The target is a DUF1127 domain-containing protein from Rhodobacterales, possibly a single domain of it.

Target sequence: MAITRSNSGLDAVFDAGRTFFNQKMDHMRRAQAKRRVYRATYHEFSVLTDRDLKDLGIPRSNIKRLAMEAAYGC

Starting nanobody, numbered sequentially along the chain: QVQLVESGGGLVQAGGSLRLSCAASGSDLSIGYYGWYRQAPGKQRELVAAINFFGTTSYADSVKGRFTLSRDNAKNTVYLQMNSLKPEDTAVYYCNVGGKDGYWGQGTQVTVSS

The two are predicted to dock like this:
Amino acid sequence: MAITRSNSGLDAVFDAGRTFFNQKMDHMRRAQAKRRVYRATYHEFSVLTDRDLKDLGIPRSNIKRLAMEAAYGC
Amino acid sequence: QVQLVESGGGLVQAGGSLRLSCAASGSDLSIGYYGWYRQAPGKQRELVAAINFFGTTSYADSVKGRFTLSRDNAKNTVYLQMNSLKPEDTAVYYCNVGGKDGYWGQGTQVTVSS
């Protein structure tokens, strides 16, 4: 009696598990990317001179809010 | 070491458009900050547009709505699209990378005639 090997059901279960893990990892990578946008934007505006900030109409006190808006939209 | 090459300047009539380019080359390909400064005769150099590593832009009030800064990270190039040009926009335009203590281009002349 030959044992017929069917991988479609087990492969589908393993594929679903890999897909779920990859989606969770992608979500975490996107969250890290937003944090990098925040830190870079905050740092880059913070090292501008007071005159450069004045030219752009950006008070130094607003840099944190601008970095939040750039990274998270809020 | 970073080298900056500006191009796209010239003479244009008021209401016209120009597109400036700043191509960066060197050992650091992921440059964070680009700024476009300009200096008109008898005036101090001023920052008119800036873009960070992630594409966030800021503009001086005098150019908002008329100038658009964009970057192409694959080519290490930023573009300043200047529309509705006015004689007041006449200046030498300088590209900058890395802020005041970073690297500067040689400048490109923009002249807007009435």
């Amino acid at each position: 009696m030959a044992i017929t090997r069917s991988n479609s059901g087990l492969d589908a279960v393993f594929d679903a598990g890999r897909t779920f893990f990859n989606q969770k990892m992608d979500h975490m990578r996107r969250a890290q990317a937003k944090r990098r946008v925040y830190r870079a934007t905050y740092h880059e505006f913070s090292v501008l001179t007071d005159r450069d900030l004045k030219d752009l109409g950006i008070p130094r006190s607003n840099i944190k809010r601008l970095a939040m808006e750039a990274a998270y939209g809020c | 070491q970073v080298q900056l090459v500006e191009s796209g300047g010239g003479l244009v009539q008021a209401g016209g458009s120009l597109r400036l380019s700043c191509a960066a080359s060197g050992s650091d390909l992921s440059i964070g900050y680009y700024g476009w400064y300009r200096q008109a005769p008898g005036k101090q150099r001023e920052l008119v547009a800036a873009i960070n590593f992630f594409g966030t832009t800021s503009y001086a009030d005098s150019v908002k709505g008329r100038f658009t800064l964009s970057r192409d990270n694959a080519k290490n190039t930023v573009y300043l699209q200047m529309n509705s040009l006015k004689p007041e926009d006449t200046a030498v335009y300088y590209c900058n990378v890395g802020g005041k203590d970073g690297y500067w281009g040689q400048g490109t002349q923009v002249t807007v005639s009435s």

All structures here are predicted, and every binding outcome is computed from their interfaces rather than measured.

## Design 1: Tyr33 in CDR1

Does changing the nanobody's tyrosine 33 to threonine give the target a stronger predicted partner than the parent, the best design so far?

Result: No, an equivalent one. Tyr33 rests against Leu48 in a target loop. The threonine variant cannot be placed with confidence, so the tie says little about its contacts. The starting design remains the parent.

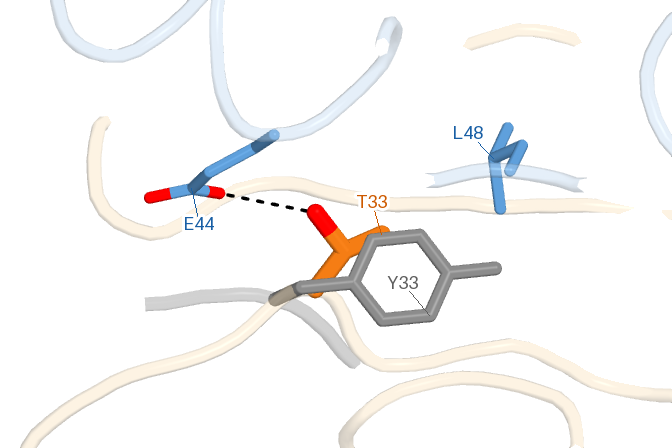
Tyrosine 33 to threonine near target Glu44 and Leu48, with the old side chain gray, the new one orange and target residues blue. The close-ups each come from a single predicted structure, whose polar contacts are dashed; the description keeps to bonds found in a majority of the models.

## Design 2: Thr56 in CDR2

Would we expect threonine 56 to serine to bind less well than the parent?

Result: Yes, weaker binding is expected. Thr56 packs against target Ala70, while the serine variant has no reliable pose. Serine keeps the hydroxyl but lacks the methyl group, suggesting that the nonpolar part matters.

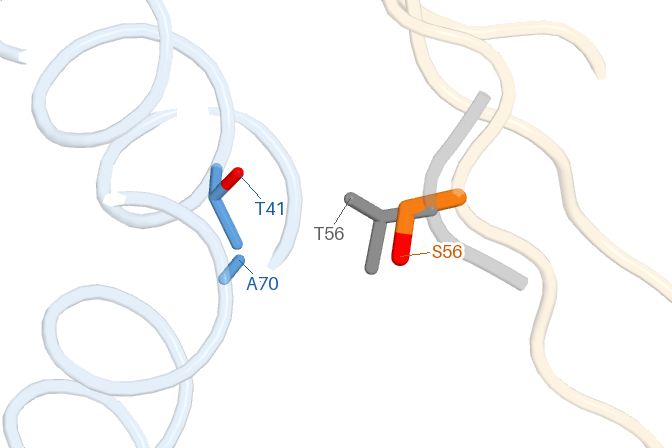
Threonine 56 to serine, with target Thr41 and Ala70.

## Design 3: Gly32 in CDR1

Is glycine 32 to leucine predicted to bind more weakly than the parent, or more strongly?

Result: More weakly, most likely. Gly32 only grazes target Glu44, and with leucine the binding arrangement becomes uncertain. So slight an original contact does not explain the loss.

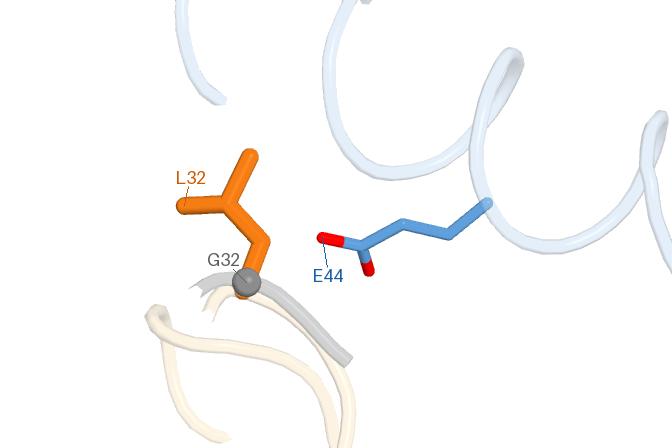
Glycine 32 to leucine, with target Glu44.

## Design 4: Phe54 in CDR2

Going by the predictions, would we regret ordering phenylalanine 54 to methionine?

Result: Probably; predicted binding gets worse. Phe54 lies against a helical patch of the target formed by Arg36, Val37 and Ala40. The methionine variant finds no convincing placement. Although hydrophobic, its flexible chain may be a poor substitute for a flat ring.

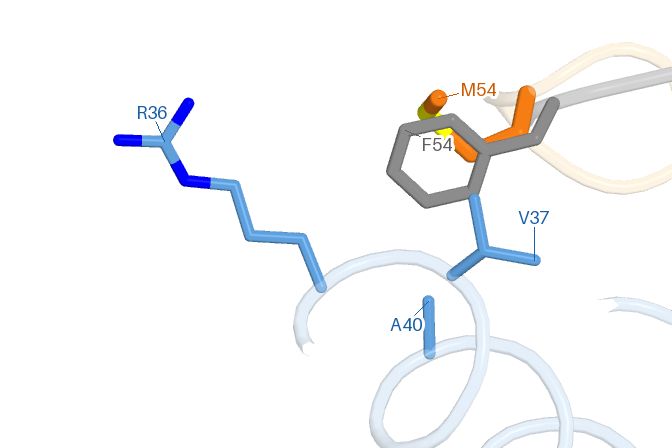
Phenylalanine 54 to methionine, with target Arg36, Val37 and Ala40.

## Design 5: Gly32 in CDR1

Does glycine 32 to histidine give the target a stronger predicted partner?

Result: No, a weaker one. Histidine could in principle hydrogen bond to target Glu44, which the glycine brushes, but no trustworthy pose emerges. This parent tolerates neither larger residue, for reasons the contacts leave open.

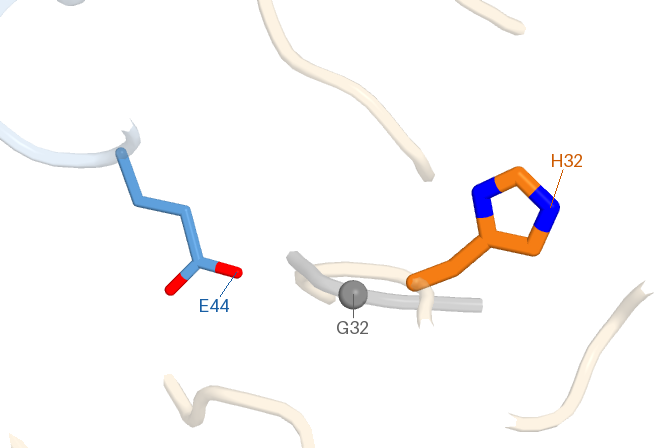
Glycine 32 to histidine, with target Glu44.

## Design 6: Phe54 in CDR2

Should we anticipate poorer binding from phenylalanine 54 to leucine?

Result: Yes, poorer binding is anticipated. The ring's packing on target Arg36, Val37 and Ala40 gives way to an uncertain pose. With leucine faring like methionine, hydrophobicity alone appears insufficient.

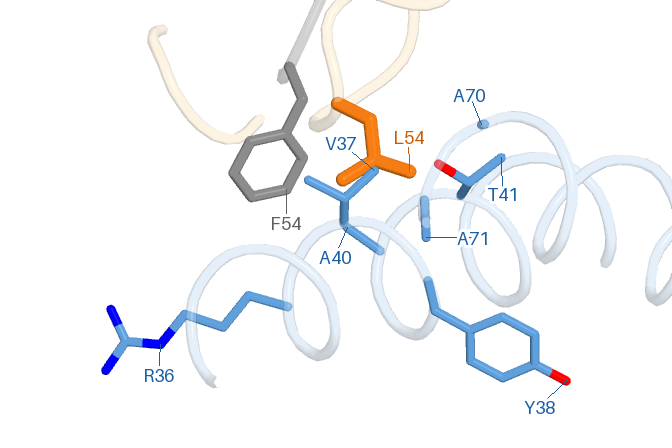
Phenylalanine 54 to leucine, laid onto the parent's pose, with target residues including Arg36, Val37, Ala40 and Thr41.

## Design 7: Phe54 in CDR2

Would phenylalanine 54 to tyrosine weaken or strengthen predicted binding?

Result: Probably neither; the two are roughly equal. Tyr54 covers the same target residues, Arg36, Val37 and Ala40. The shared six-membered ring seems to do the work, and the hydroxyl brings no evident benefit. The parent keeps phenylalanine.

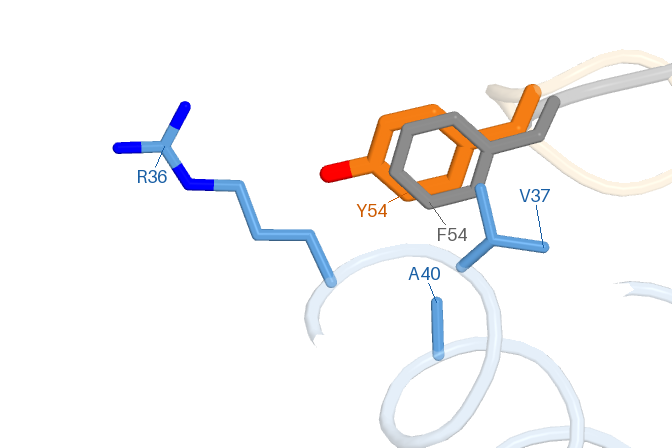
Phenylalanine 54 to tyrosine, with target Arg36, Val37 and Ala40.

## Design 8: Thr56 in CDR2

Is threonine 56 to valine an order we would expect to regret?

Result: No, it improves predicted binding. Valine keeps the packing against target Ala70. It has nearly threonine's shape, with a methyl in place of the hydroxyl, which probably suits alanine's nonpolar surface better. That also fits the loss with serine. The Val56 design becomes the parent.

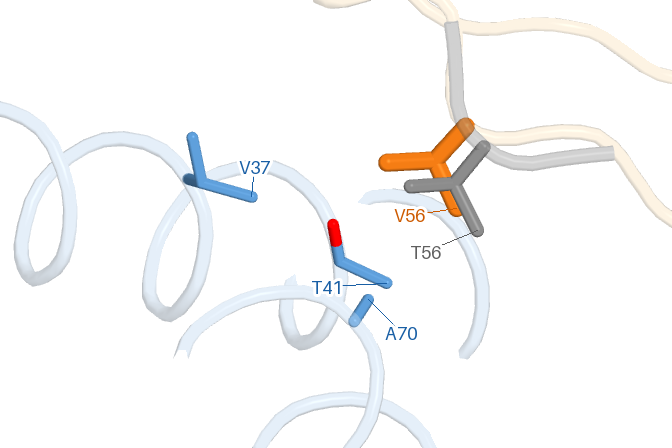
Threonine 56 to valine, with target Val37, Thr41 and Ala70.

## Design 9: Tyr59 in CDR2

Does tyrosine 59 to asparagine make a stronger predicted partner than the parent?

Result: No, a weaker one. Both residues make only marginal contact with target Leu56. Elsewhere, the nanobody's Lys100 loses its packing against target Thr49, so the cost may be indirect.

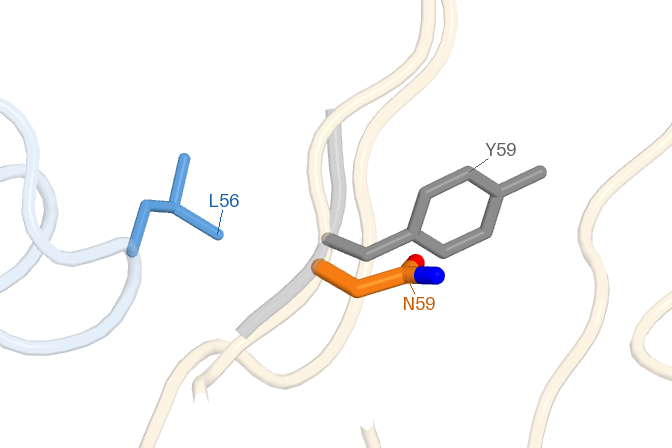
Tyrosine 59 to asparagine, with target Leu56.

## Design 10: Phe54 in CDR2

Would we expect phenylalanine 54 to serine to bind less well than the parent?

Result: Yes, much weaker binding is expected. The variant has no dependable pose. A small polar side chain presumably leaves bare the surface of target Arg36, Val37 and Ala40 that the ring covers.

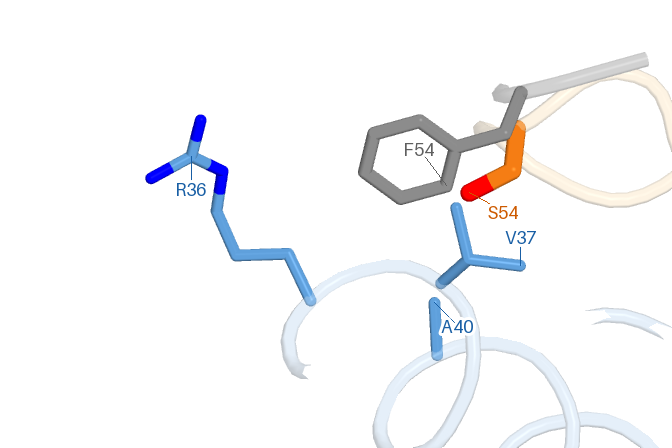
Phenylalanine 54 to serine, with target Arg36, Val37 and Ala40.

## Design 11: Phe54 in CDR2

Is phenylalanine 54 to tryptophan predicted to bind more weakly or more strongly?

Result: Far more weakly, most likely. Tryptophan is aromatic too, yet it yields no credible placement against target Arg36, Val37 and Ala40. Its fused rings may be too broad for a site that accepts phenylalanine and tyrosine.

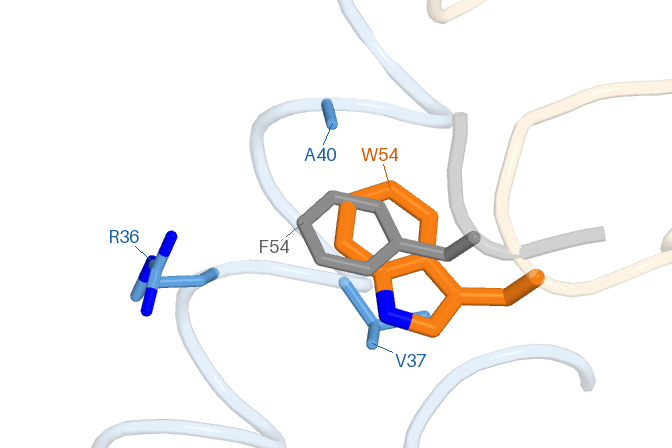
Phenylalanine 54 to tryptophan, with target Arg36, Val37 and Ala40.

## Design 12: Val56 in CDR2

On predicted binding, would we regret ordering valine 56 to asparagine?

Result: Probably; it gets much worse. Valine packs against target Ala70, whereas the asparagine variant's position is unresolved. A polar amide seems ill suited to that methyl group, and like serine, asparagine lacks the branching next to the backbone that threonine and valine share.

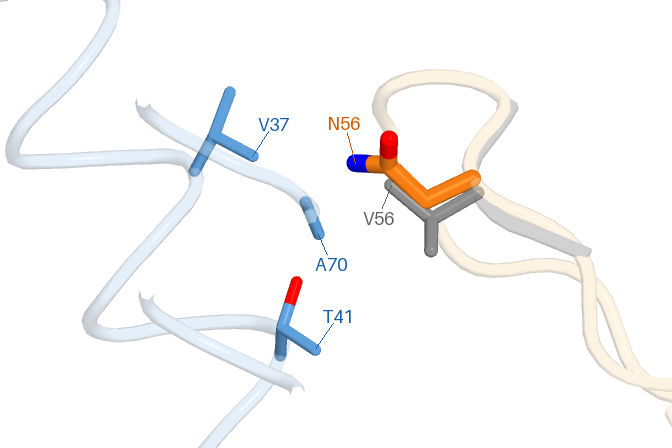
Valine 56 to asparagine, with target Val37, Thr41 and Ala70.

## Design 13: Phe53 in CDR2

Does phenylalanine 53 to serine give the target a stronger predicted partner?

Result: Yes, a far stronger one. Phe53 hardly reaches target Glu44, while Ser53 hydrogen bonds to it through both side chain and backbone. A hydroxyl can donate to a carboxylate as a phenyl ring cannot, and the smaller residue may also let the backbone approach. The new parent carries Ser53 and Val56.

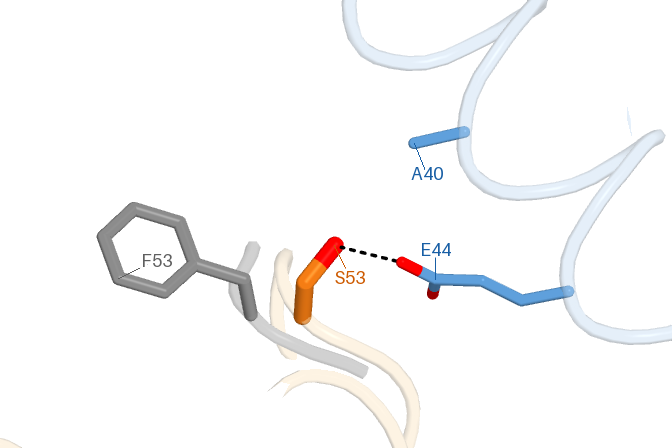
Phenylalanine 53 to serine, with target Ala40 and Glu44.

## Design 14: Tyr59 in CDR2

Should we anticipate poorer binding from tyrosine 59 to proline?

Result: Yes, poorer binding is anticipated. The faint contact with target Leu56 persists, and the nanobody's Leu47 even gains packing against target Leu48, so the contacts do not account for the decline. Proline's constraint on the backbone is one possible cause.

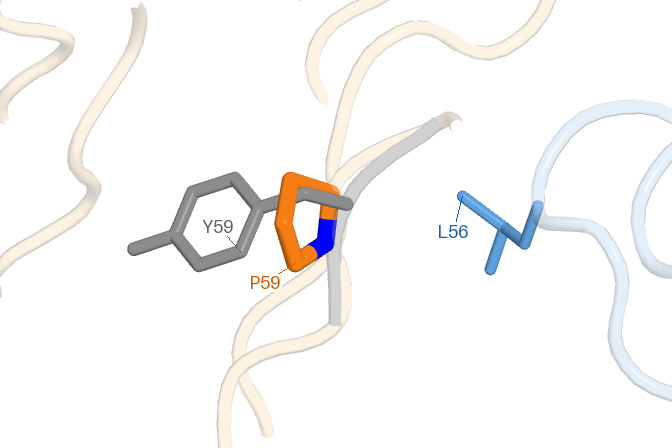
Tyrosine 59 to proline, with target Leu56.

## Design 15: Tyr33 in CDR1

Would tyrosine 33 to leucine weaken or strengthen predicted binding?

Result: Strengthen it, most likely. Where tyrosine packs against target Leu48, leucine also reaches Glu44 and Phe45. A compact nonpolar side chain plausibly nestles better between the target's helix and loop.

Other packing appears too: nanobody Gln44 on target Arg51, nanobody Leu47 on target Leu48, and nanobody Val56 on target Thr41. These gains seem to outweigh a lost hydrogen bond between nanobody Asn52 and target Glu44. Leu33 joins Ser53 and Val56 in the parent.

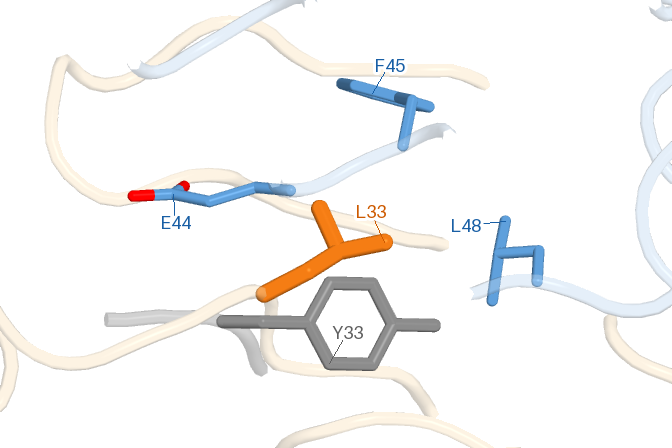
Tyrosine 33 to leucine, with target Glu44, Phe45 and Leu48.

## Design 16: Leu33 in CDR1

Would we expect to regret ordering leucine 33 to methionine?

Result: Not really; predicted binding is about unchanged. Methionine meets the same target residues, Glu44, Phe45 and Leu48, suggesting that either medium-sized nonpolar chain will do. The nanobody's Leu47 and Asn52 lose their packing on target Leu48 and Phe45, respectively, without apparent cost. Leucine stays.

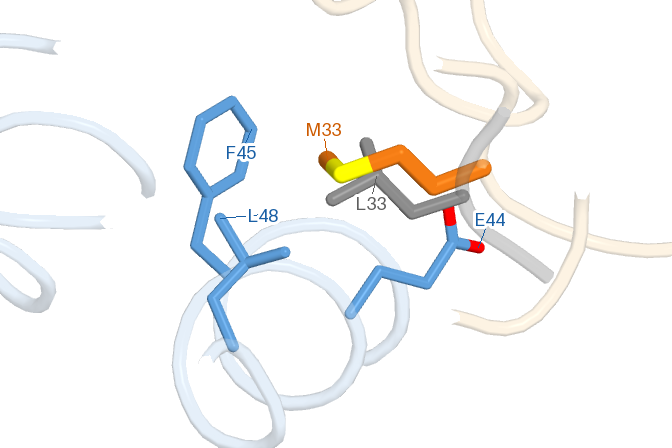
Leucine 33 to methionine, with target Glu44, Phe45 and Leu48.

## Design 17: Gly98 in CDR3

Does glycine 98 to alanine make a stronger predicted partner than the parent?

Result: No, an equivalent one. Glycine skims target Val47, while alanine packs against target Leu48, and nanobody Asn52 regains its hydrogen bond to target Glu44. However, nanobody Leu47 and Lys100 lose their packing on target Leu48 and Thr49, respectively. The changes may cancel, and glycine stays.

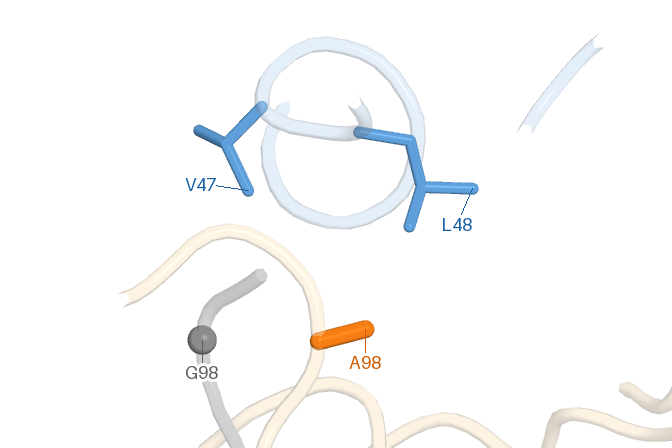
Glycine 98 to alanine, with target Val47 and Leu48.

## Design 18: Tyr59 in CDR2

Would we expect tyrosine 59 to glutamine to bind less well than the parent?

Result: No, comparable binding is expected. Glutamine, like tyrosine, scarcely meets target Leu56. The ring is evidently dispensable in this parent, though the contacts do not show why glutamine is tolerated when asparagine and proline hurt earlier parents. Tyrosine stays.

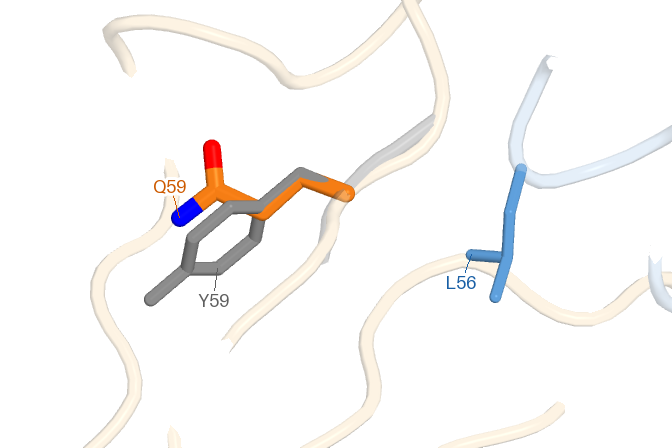
Tyrosine 59 to glutamine, with target Leu56.

## Design 19: Gly32 in CDR1

In the current parent, is glycine 32 to leucine predicted to bind more weakly or more strongly?

Result: Probably neither; they are roughly equal. Leucine makes only glancing contact with target Glu44, as glycine does. The same replacement hurts the starting design, so its effect seems to depend on the rest of the interface, which may now hold the pose more firmly. Glycine stays.

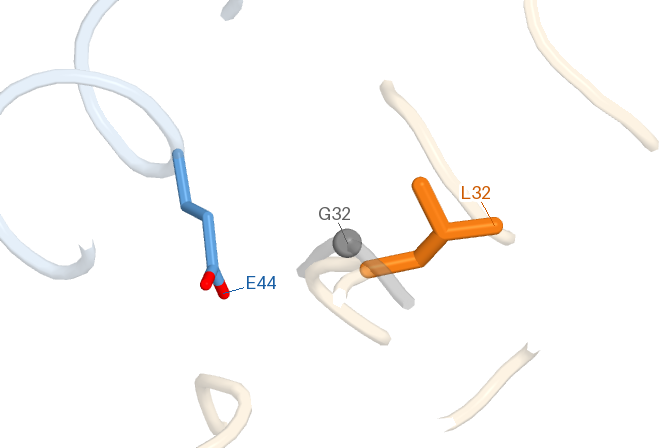
Glycine 32 to leucine, with target Glu44.

## What this target wants

The best overall is design 15, which combines threonine 56 to valine, phenylalanine 53 to serine and tyrosine 33 to leucine. Its interface is confidently modelled, and its predicted binding is far better than the starting nanobody's.

Final sequence: QVQLVESGGGLVQAGGSLRLSCAASGSDLSIGLYGWYRQAPGKQRELVAAINSFGVTSYADSVKGRFTLSRDNAKNTVYLQMNSLKPEDTAVYYCNVGGKDGYWGQGTQVTVSS

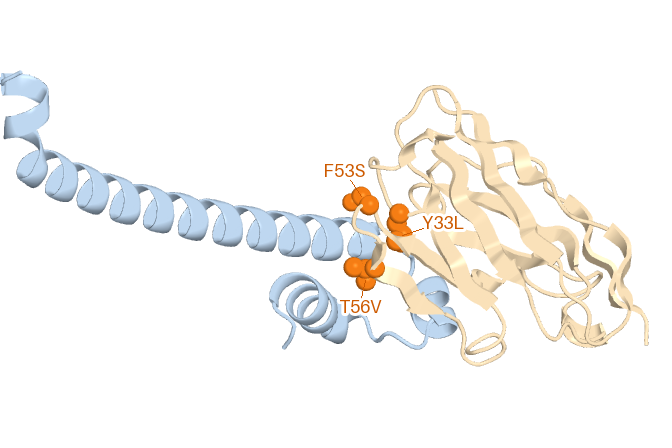
The final complex, with the target pale blue, the nanobody pale orange and side chains that differ from the start as orange spheres.

The predictions favor an interface built around CDR2. Nanobody position 53 benefits from a small hydrogen bond donor, serine, facing target Glu44. Position 54 needs a single aromatic ring, phenylalanine or tyrosine, over target Arg36, Val37 and Ala40. Position 56 does best with small, branched, nonpolar valine against target Thr41, Phe45 and Ala70. In CDR1, position 33 favors leucine or methionine against target Glu44, Phe45 and Leu48.

Several supporting positions are never replaced, so their preferences are untested. In the framework, Tyr37 hydrogen bonds to target Asp52, while Gln44 and the backbone of Arg45 bond to target Arg51. Framework Leu47 packs on target Leu48, Asp52 and Leu56, and its backbone bonds to target Asp55. The nanobody's Asn52 bonds to target Thr41 and joins Ser58 against target Phe45, while its Lys100 rests on target Thr49.

The predictions argue against methionine, leucine and especially serine or tryptophan at nanobody position 54, against serine and especially asparagine at 56, and against asparagine or proline at 59. Enlarging the nanobody's Gly32 or Gly98 brings no predicted gain, and at position 32 it can weaken predicted binding, depending on the parent.